The binder, an antibody Fv, covers an acidic face of a bacterial ferredoxin, where a helix lined with glutamates and aspartates lies between loops bearing leucines and a methionine.

Target: MPKITLLKDDKEYILDAEIGENILEIALANDIEIQHNCGGVCACSTCHIHVLDGMENLSELTDEEEEQLDEAWDLSLDSRLSCQCVVSGDAKVKVIN

Starting binder: VH: QVQLVQSGAEVKKPGSSVKVSCKASGGSFSVSVISWVRQAPGQGLEWMGWIFVLYDSTNYAQKFQGRVIITADESSNTAYMELNSLKSEDTAVYYCAKDRLHRSVGPIRTITFFIHIWGQGTMVTVSS VL: DIVLTQTPLSLPVSLGDQASISCRSSQSLLDSDGNNWLHWYLQKPGQSPKLLIYKASNRESGVPDRFSGSGSGTDFTLKISRVEAEDLGVYFCSQSLENSPYTFGAGTKLELK

Here is the predicted structure of the unmutated complex.
Amino acid sequence: MPKITLLKDDKEYILDAEIGENILEIALANDIEIQHNCGGVCACSTCHIHVLDGMENLSELTDEEEEQLDEAWDLSLDSRLSCQCVVSGDAKVKVIN
Amino acid sequence: QVQLVQSGAEVKKPGSSVKVSCKASGGSFSVSVISWVRQAPGQGLEWMGWIFVLYDSTNYAQKFQGRVIITADESSNTAYMELNSLKSEDTAVYYCAKDRLHRSVGPIRTITFFIHIWGQGTMVTVSS
Amino acid sequence: DIVLTQTPLSLPVSLGDQASISCRSSQSLLDSDGNNWLHWYLQKPGQSPKLLIYKASNRESGVPDRFSGSGSGTDFTLKISRVEAEDLGVYFCSQSLENSPYTFGAGTKLELK
């Protein structure tokens, strides 16, 4: 069972995940808010996270995700959209919005 | 939305230099790749080089190596291209462009990019 | 440097015609991950180029579905299923293969007969 470490507002959460869930779904199921103005369908960049560890345990970026991220504020080379990060193992992420 | 606004047209004499500015708005300038491309009148497009702002890392086309300097100023979200020792053959429209990144997430992480958003162009005329 | 050869250099059409533009690369643009680093741009008269198709076949957001790209390796094609007046201009292919300087094709002018 993957463990997802999520940092938000200087707090650390260690969450159990099922393989095949995305980071946005995992956070919301545990009452941790991540902004998701488009409803998690890769049509905005508000579910922006930075991946601090375990990028290889998240699904590949699609061109659609890269397009949305290109206009995000506080973008880093480890930036992802949480709604597009399907989990296959442990990862550590930081909520940006 | 990302927008690039370039400095105005310039008329220069042979042997002088020109420095064209490219101000970005929208997006995150610090992780941007900015390319410079020129187009002589009635001709095709010629890539001059890029800067990866985060690393302050440049790559110049061999033809321009030694004559072009590409820089970026993060405090003003502005990239610059300076072309020295101007010749009449350097008469062209000079474009800045922002590249889109493509990142892999596998064990060997790579970053590739391609030109996405173009500025409006800056005409530089070199004549005696 | 990677040479891109576009054909034809001039393509006269009537509105509503199908148009097809070829771009041939001097070396393969296919990387080990299966991506073709070939892109298509349209430059309308008096304007900057605009991205139409990236990575051979992916339509940029906002580009009409009458534009399609195809091909792999060294041979690529841009098709316009029904040419409209706003499609007139010069089409450039470009490559951004890793570790190579970017290069452009010479352009194909799409113009009315």

All structures and outcomes here are computational predictions, assessed at the interface rather than measured. Numbering is sequential along each chain. Binder residues are marked VH or VL, and unmarked residues are the target's. Each mutant is compared with the parent sequence, the best design so far.

Q: Is predicted binding enhanced by VH Tyr55Glu with VH Leu101Phe?

A: No, diminished. VH Tyr55 rests on Leu77, which VH Leu101 only grazes, and the mutant cannot be placed reliably. Trading a ring for a negative charge probably suits this acidic surface poorly, though neither substitution is tested alone.

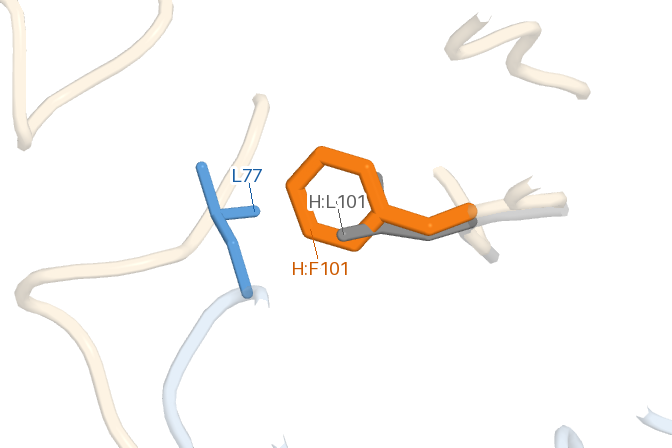
VH Leu101Phe is shown by Leu77, with the old side chain gray, the new one orange and the target blue. In every panel, a dashed line is a polar contact in that particular model; the text counts only contacts that most of the models share.

Q: Do VH Val105Ala and VH His116Phe make the modelled binder stickier?

A: Yes, stickier, and both are kept. VH Ala105 still touches Glu60 but loses valine's Met55 contact and backbone hydrogen bond. VH Phe116 packs against Asp70, where histidine made a hydrogen bond. Elsewhere, bonds form to Glu67 and Glu71 while those to Asp74 and Leu75 lapse, so the gain may reflect a resettled interface.

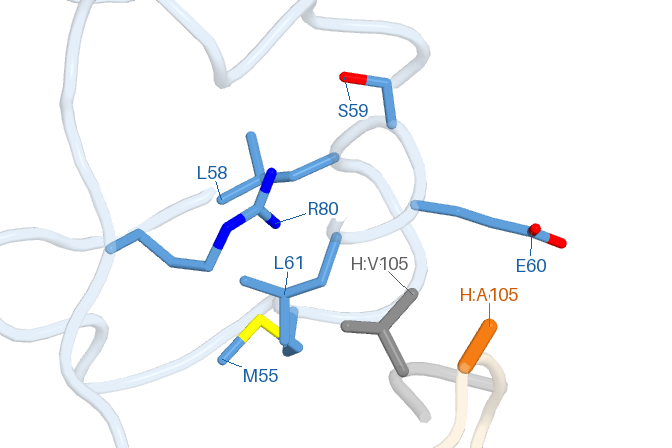
VH Val105Ala is shown with Met55, Glu60 and Leu61.

Q: Could you tell me whether VH Ser28Leu with VH Arg100Leu improves predicted affinity?

A: No, it drops sharply, and no dependable pose emerges. In the parent sequence, VH Ser28 touches Leu75, while VH Arg100 lies along Glu66 and Glu67 and forms a salt bridge with Asp70. Leucine cannot replace that charge, and may be too bulky at VH 28.

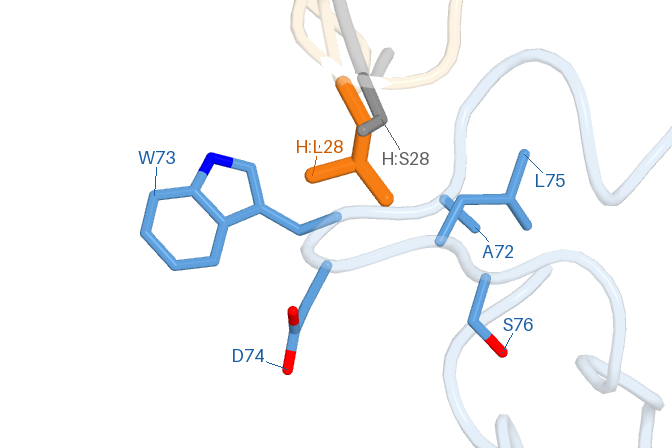
VH Ser28Leu is overlaid on the earlier pose beside Ala72 through Ser76.

Q: Are VH Phe116Tyr and VL Arg59Gln expected to disrupt association?

A: Yes, severely, leaving the pose uncertain. VH Phe116 lies against Asp70, and VL Arg59 just brushes Glu67. The added hydroxyl or the lost positive charge could be responsible.

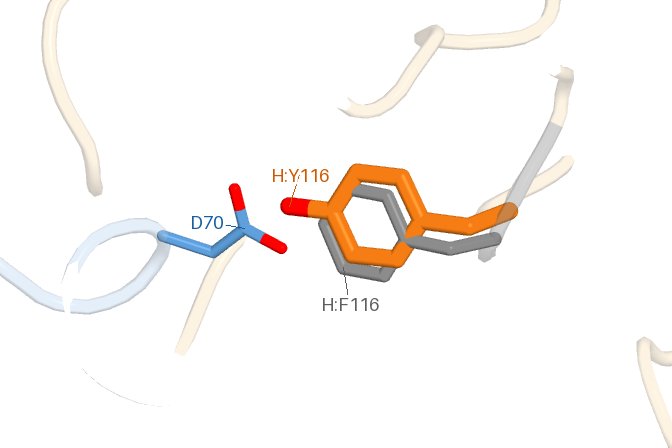
VH Phe116Tyr is shown beside Asp70.

Q: Is computed binding enhanced by VH Arg100Thr with VL Lys55Arg?

A: No, greatly diminished, with no reliable placement. Threonine cannot keep the salt bridge from VH Arg100 to Asp70, a likely cause. Arginine preserves the charge of VL Lys55, but may fit its partner Asp63 differently.

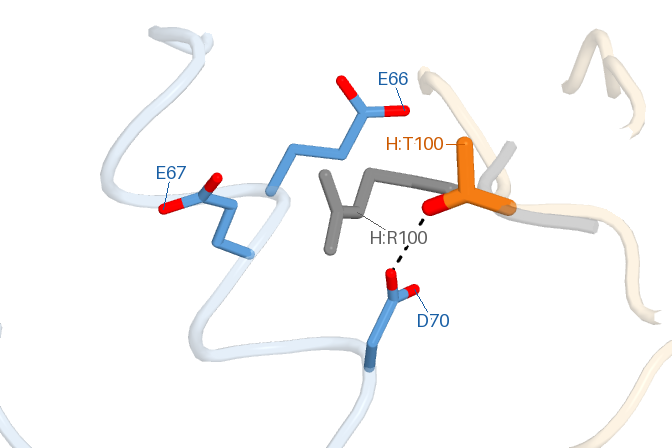
VH Arg100Thr is shown with Glu66, Glu67 and Asp70.

Q: Are VH Leu54Ile and VH Ser104Thr predicted to make the binder stickier?

A: Yes, stickier, and both carry forward. VH Ile54 has less contact with Leu77 than leucine had, while VH Thr104 newly grazes Glu60 and Leu61. VH Ser28 gains hydrogen bonds to the backbone of Ala72, Asp74 and Leu75, so the beta-branched side chains may help indirectly by shaping their loops.

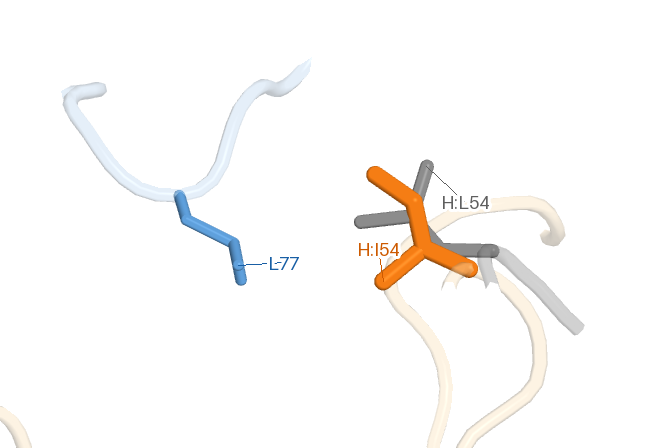
VH Leu54Ile is shown beside Leu77.

Q: Does modelled affinity improve with VH Ser32Ala, VH Leu101Phe and VH Thr112Arg?

A: Yes, it improves, and all three join the parent sequence. VH Phe101 packs against Leu77, which the smaller leucine hardly reached. VH 32 and VH 112 make no lasting contact before or after. The ring is the visible explanation, though extra positive charge may also help.

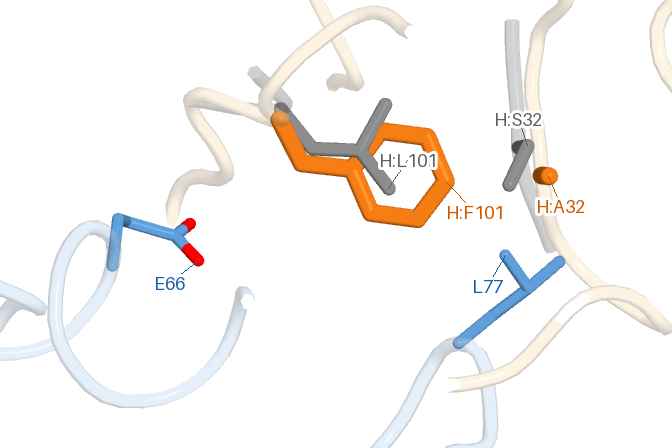
VH Leu101Phe and VH Ser32Ala are shown with Glu66 and Leu77.

Q: Do VH Arg109His and VL Lys55Ser disrupt predicted association?

A: Yes, badly, and the model settles on no clear pose. VH Arg109 leans on Met55 and pairs with Asp78, while VL Lys55 pairs with Asp63. Shorter, largely neutral replacements probably forfeit both salt bridges.

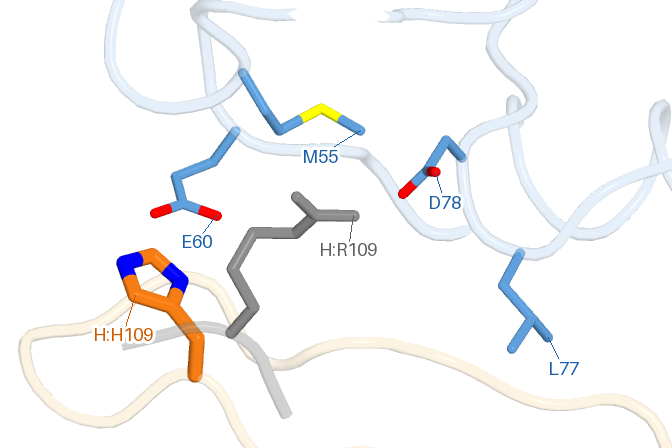
VH Arg109His is overlaid on the earlier pose near Met55 and Asp78.

Q: Is predicted binding enhanced by VH Gly27Ala with VH Arg103Tyr?

A: No, much diminished, with no trustworthy pose. VH Arg103 touches Leu61, pairs with Glu66 and hydrogen-bonds to the backbone of Leu77 and Ser79, a network tyrosine is unlikely to reproduce. VH Gly27 skims Asp70 through Trp73, where a methyl group might also crowd.

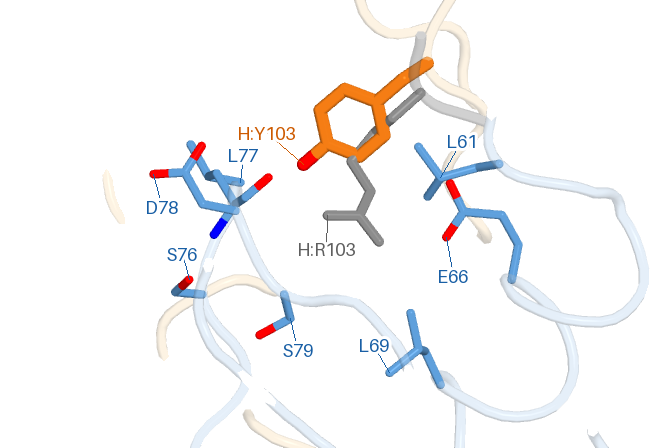
VH Arg103Tyr is overlaid on the earlier pose among Leu61, Glu66, Leu77 and Ser79.

Q: Do VH Tyr55Gln and VH Phe101Leu make the modelled binder stickier?

A: No, less sticky. Both rings lay against Leu77, but glutamine loses contact and leucine only brushes it. VH Ile54 now packs there, apparently without replacing their broad hydrophobic cover.

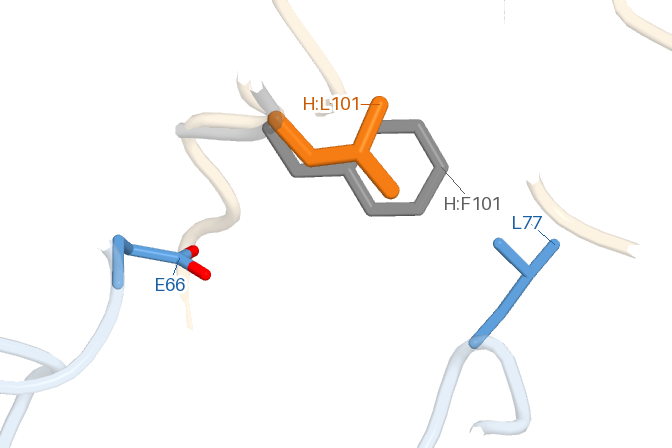
VH Phe101Leu is shown with Glu66 and Leu77.

Q: Could you say whether VH Phe101Leu, VH Ala105Gly and VH Phe116Ala improve computed affinity?

A: No, it falls steeply. The smaller residues scarcely reach their partners: Leu77 for VH 101, Met55 and Glu60 for VH 105, and Asp70 for VH 116. Backbone hydrogen bonds from VH 105 to Glu56 and Glu60 also vanish, perhaps because glycine loosens the loop. A new salt bridge from VH Lys98 to Asp70 does not compensate.

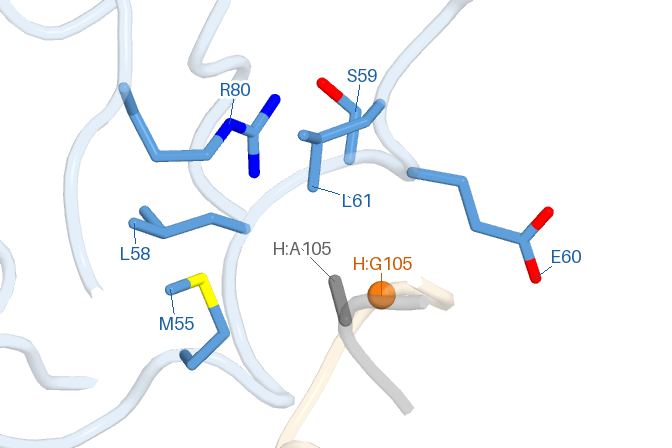
VH Ala105Gly is shown with Met55, Glu60 and Leu61.

Q: Are VH Phe116Tyr and VL Ser61Ala expected to disrupt association?

A: No, it is essentially unaffected, and the parent sequence stays. VH Tyr116 keeps the Asp70 packing and adds a hydrogen bond, while the VH Arg100 salt bridge moves from Asp70 to Glu67, possibly an even trade. VL Ala61 loses a faint Glu67 contact. This tolerance of tyrosine casts suspicion on VL Arg59Gln in the earlier pairing, although the background has changed.

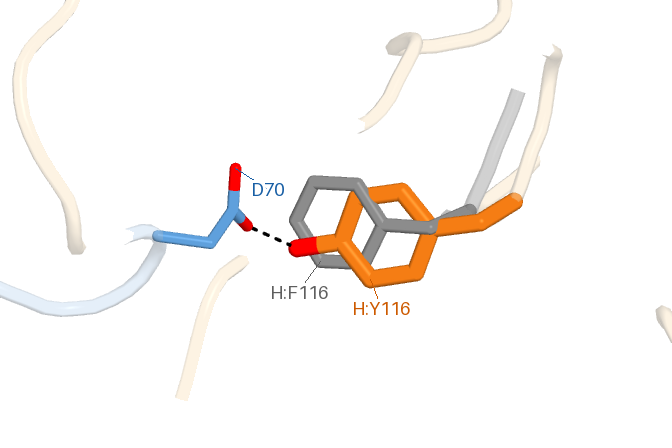
VH Phe116Tyr is shown next to Asp70.

Q: Is modelled binding enhanced by VH Asp99Glu with VL Tyr54Ile?

A: Yes, enhanced, and both are retained. VL Ile54 keeps tyrosine's packing against Asp63 but releases Glu67. New hydrogen bonds join VL Asn58 to Asp63 and VL Ser61 to Glu67, perhaps because the smaller side chain lets them approach. VH 99 has no stable contact either way, so its share is unclear.

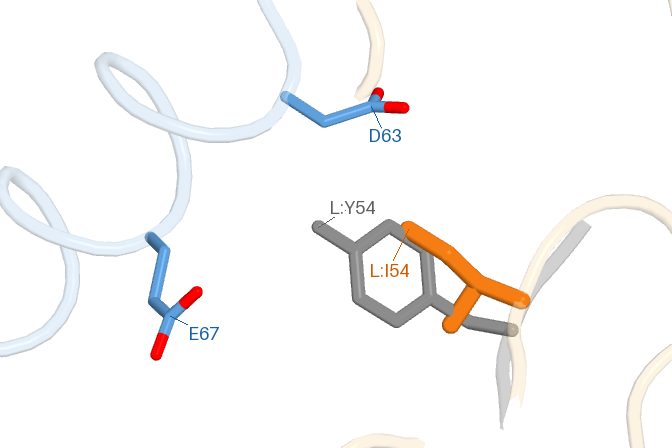
VL Tyr54Ile is shown with Asp63 and Glu67.

Q: Are VH Phe52Leu and VH Arg103Asp predicted to make the binder stickier?

A: No, far less sticky, with no convincing pose. Aspartate puts a negative charge where VH Arg103 paired with Glu66, probably turning attraction into repulsion. Losing the VH Phe52 ring may also uncover part of Leu77.

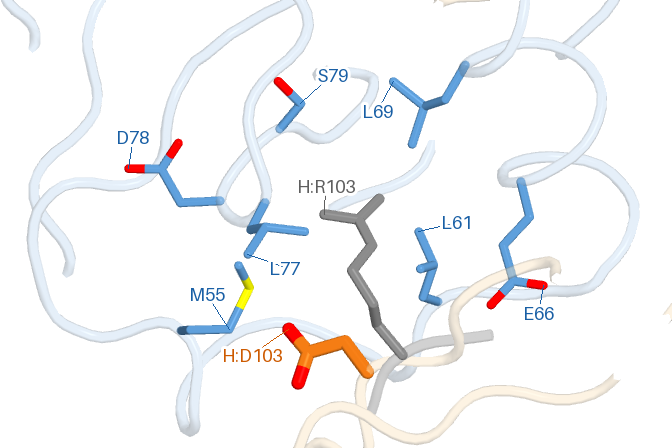
VH Arg103Asp is shown among Leu61, Glu66, Leu77 and Ser79.

Q: Does predicted affinity improve with VH Arg100His and VL Glu60His?

A: No, it drops heavily, and the placement is unreliable. Replacing VL Glu60 might ease repulsion from Glu67, but histidine at VH 100 probably lacks the reach and charge to hold Asp70. Each mutant so far lacking this arginine fares badly, always alongside another substitution.

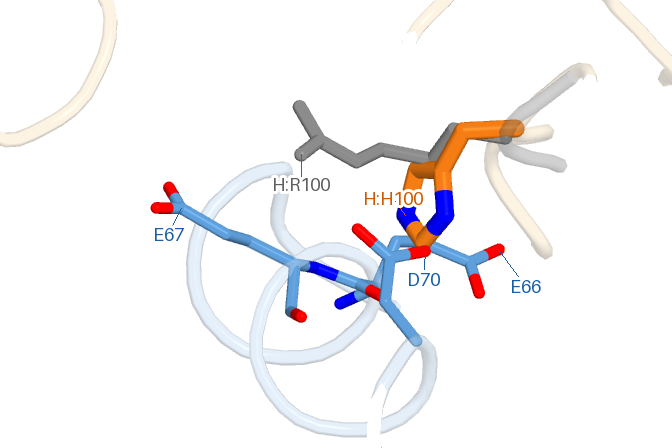
VH Arg100His is overlaid on the earlier pose by Glu66, Glu67 and Asp70.

Q: Do VL Ile54Val and VL Glu60Ile disrupt computed association?

A: Yes, strongly. Valine, one carbon smaller, loses the Asp63 contact, and VH backbone bonds to Glu71 and Ala72 disappear too. VL Ile60 removes the like charge near Glu67 but makes no lasting contact. Any electrostatic relief seems outweighed by a poorer fit.

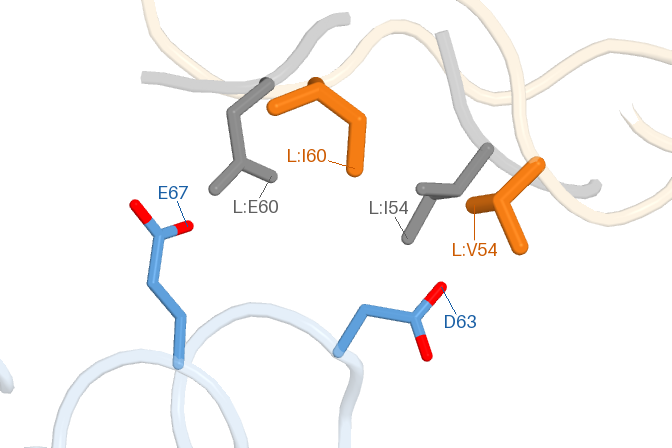
VL Ile54Val and VL Glu60Ile are shown with Asp63 and Glu67.

Q: Is predicted binding enhanced by VH Thr104Leu with VH Arg109Lys?

A: No, greatly diminished. Lysine keeps neither arginine's Met55 packing nor its Asp78 salt bridge, suggesting that charge alone is insufficient. However, VH Leu104 loses threonine's light touch on Glu60 and Leu61, and VH Ala105 loses its hydrogen bonds, so either substitution may displace the loop.

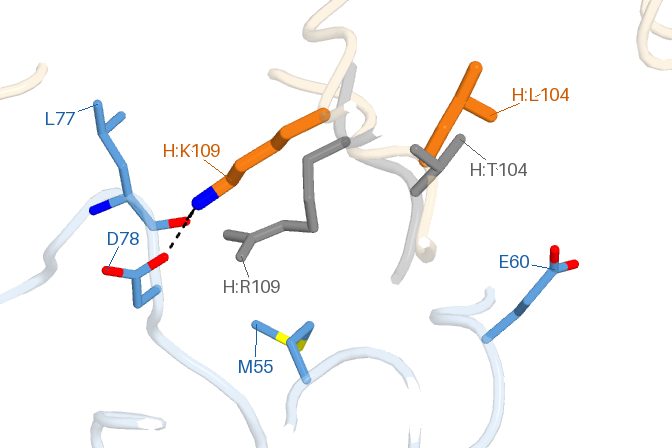
VH Arg109Lys and VH Thr104Leu are shown with Met55, Glu60, Leu77 and Asp78.

Q: Do VH Phe52Trp, VH Ile111Val and VL Ser61Asp make the modelled binder stickier?

A: No, much less sticky, and its pose is unresolved. Aspartate may repel Glu67, to which VL Ser61 hydrogen-bonds, and tryptophan may crowd Leu77 where VH Phe52 fits. VH Ile111 only skims Leu77, making it a less obvious cause.

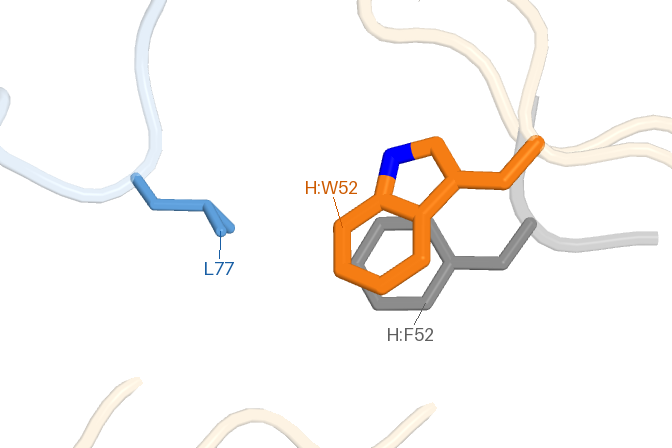
VH Phe52Trp is shown beside Leu77.

The best design, predicted to bind far better than the start, carries VL Tyr54Ile and the VH substitutions Ser32Ala, Leu54Ile, Asp99Glu, Leu101Phe, Ser104Thr, Val105Ala, Thr112Arg and His116Phe.

Final binder: VH: QVQLVQSGAEVKKPGSSVKVSCKASGGSFSVAVISWVRQAPGQGLEWMGWIFVIYDSTNYAQKFQGRVIITADESSNTAYMELNSLKSEDTAVYYCAKERFHRTAGPIRTIRFFIFIWGQGTMVTVSS VL: DIVLTQTPLSLPVSLGDQASISCRSSQSLLDSDGNNWLHWYLQKPGQSPKLLIIKASNRESGVPDRFSGSGSGTDFTLKISRVEAEDLGVYFCSQSLENSPYTFGAGTKLELK

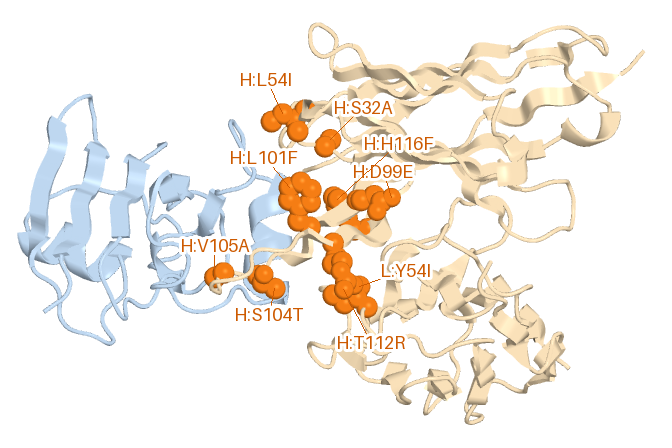
The final complex shows the target pale blue, the binder pale orange and the changed side chains as orange spheres.

The predictions favor well-placed positive charges against this target: arginines at VH 100, 103 and 109 for Asp70, Glu66 and Asp78, and VL Lys55 for Asp63. They also favor aromatic rings around Leu77, from VH Phe52, VH Tyr55 and VH Phe101, and phenylalanine or tyrosine at VH 116 against Asp70. Compact residues complete the fit, with VH Ser28 by Ala72, VH Ala105 by Glu60, VL Ile54 by Asp63 and VL Ser61 by Glu67. Since substitutions always come in groups, these preferences are inferences. The models disfavor replacing those arginines, adding acidic side chains at contact positions, and trimming packing residues until they no longer reach the target.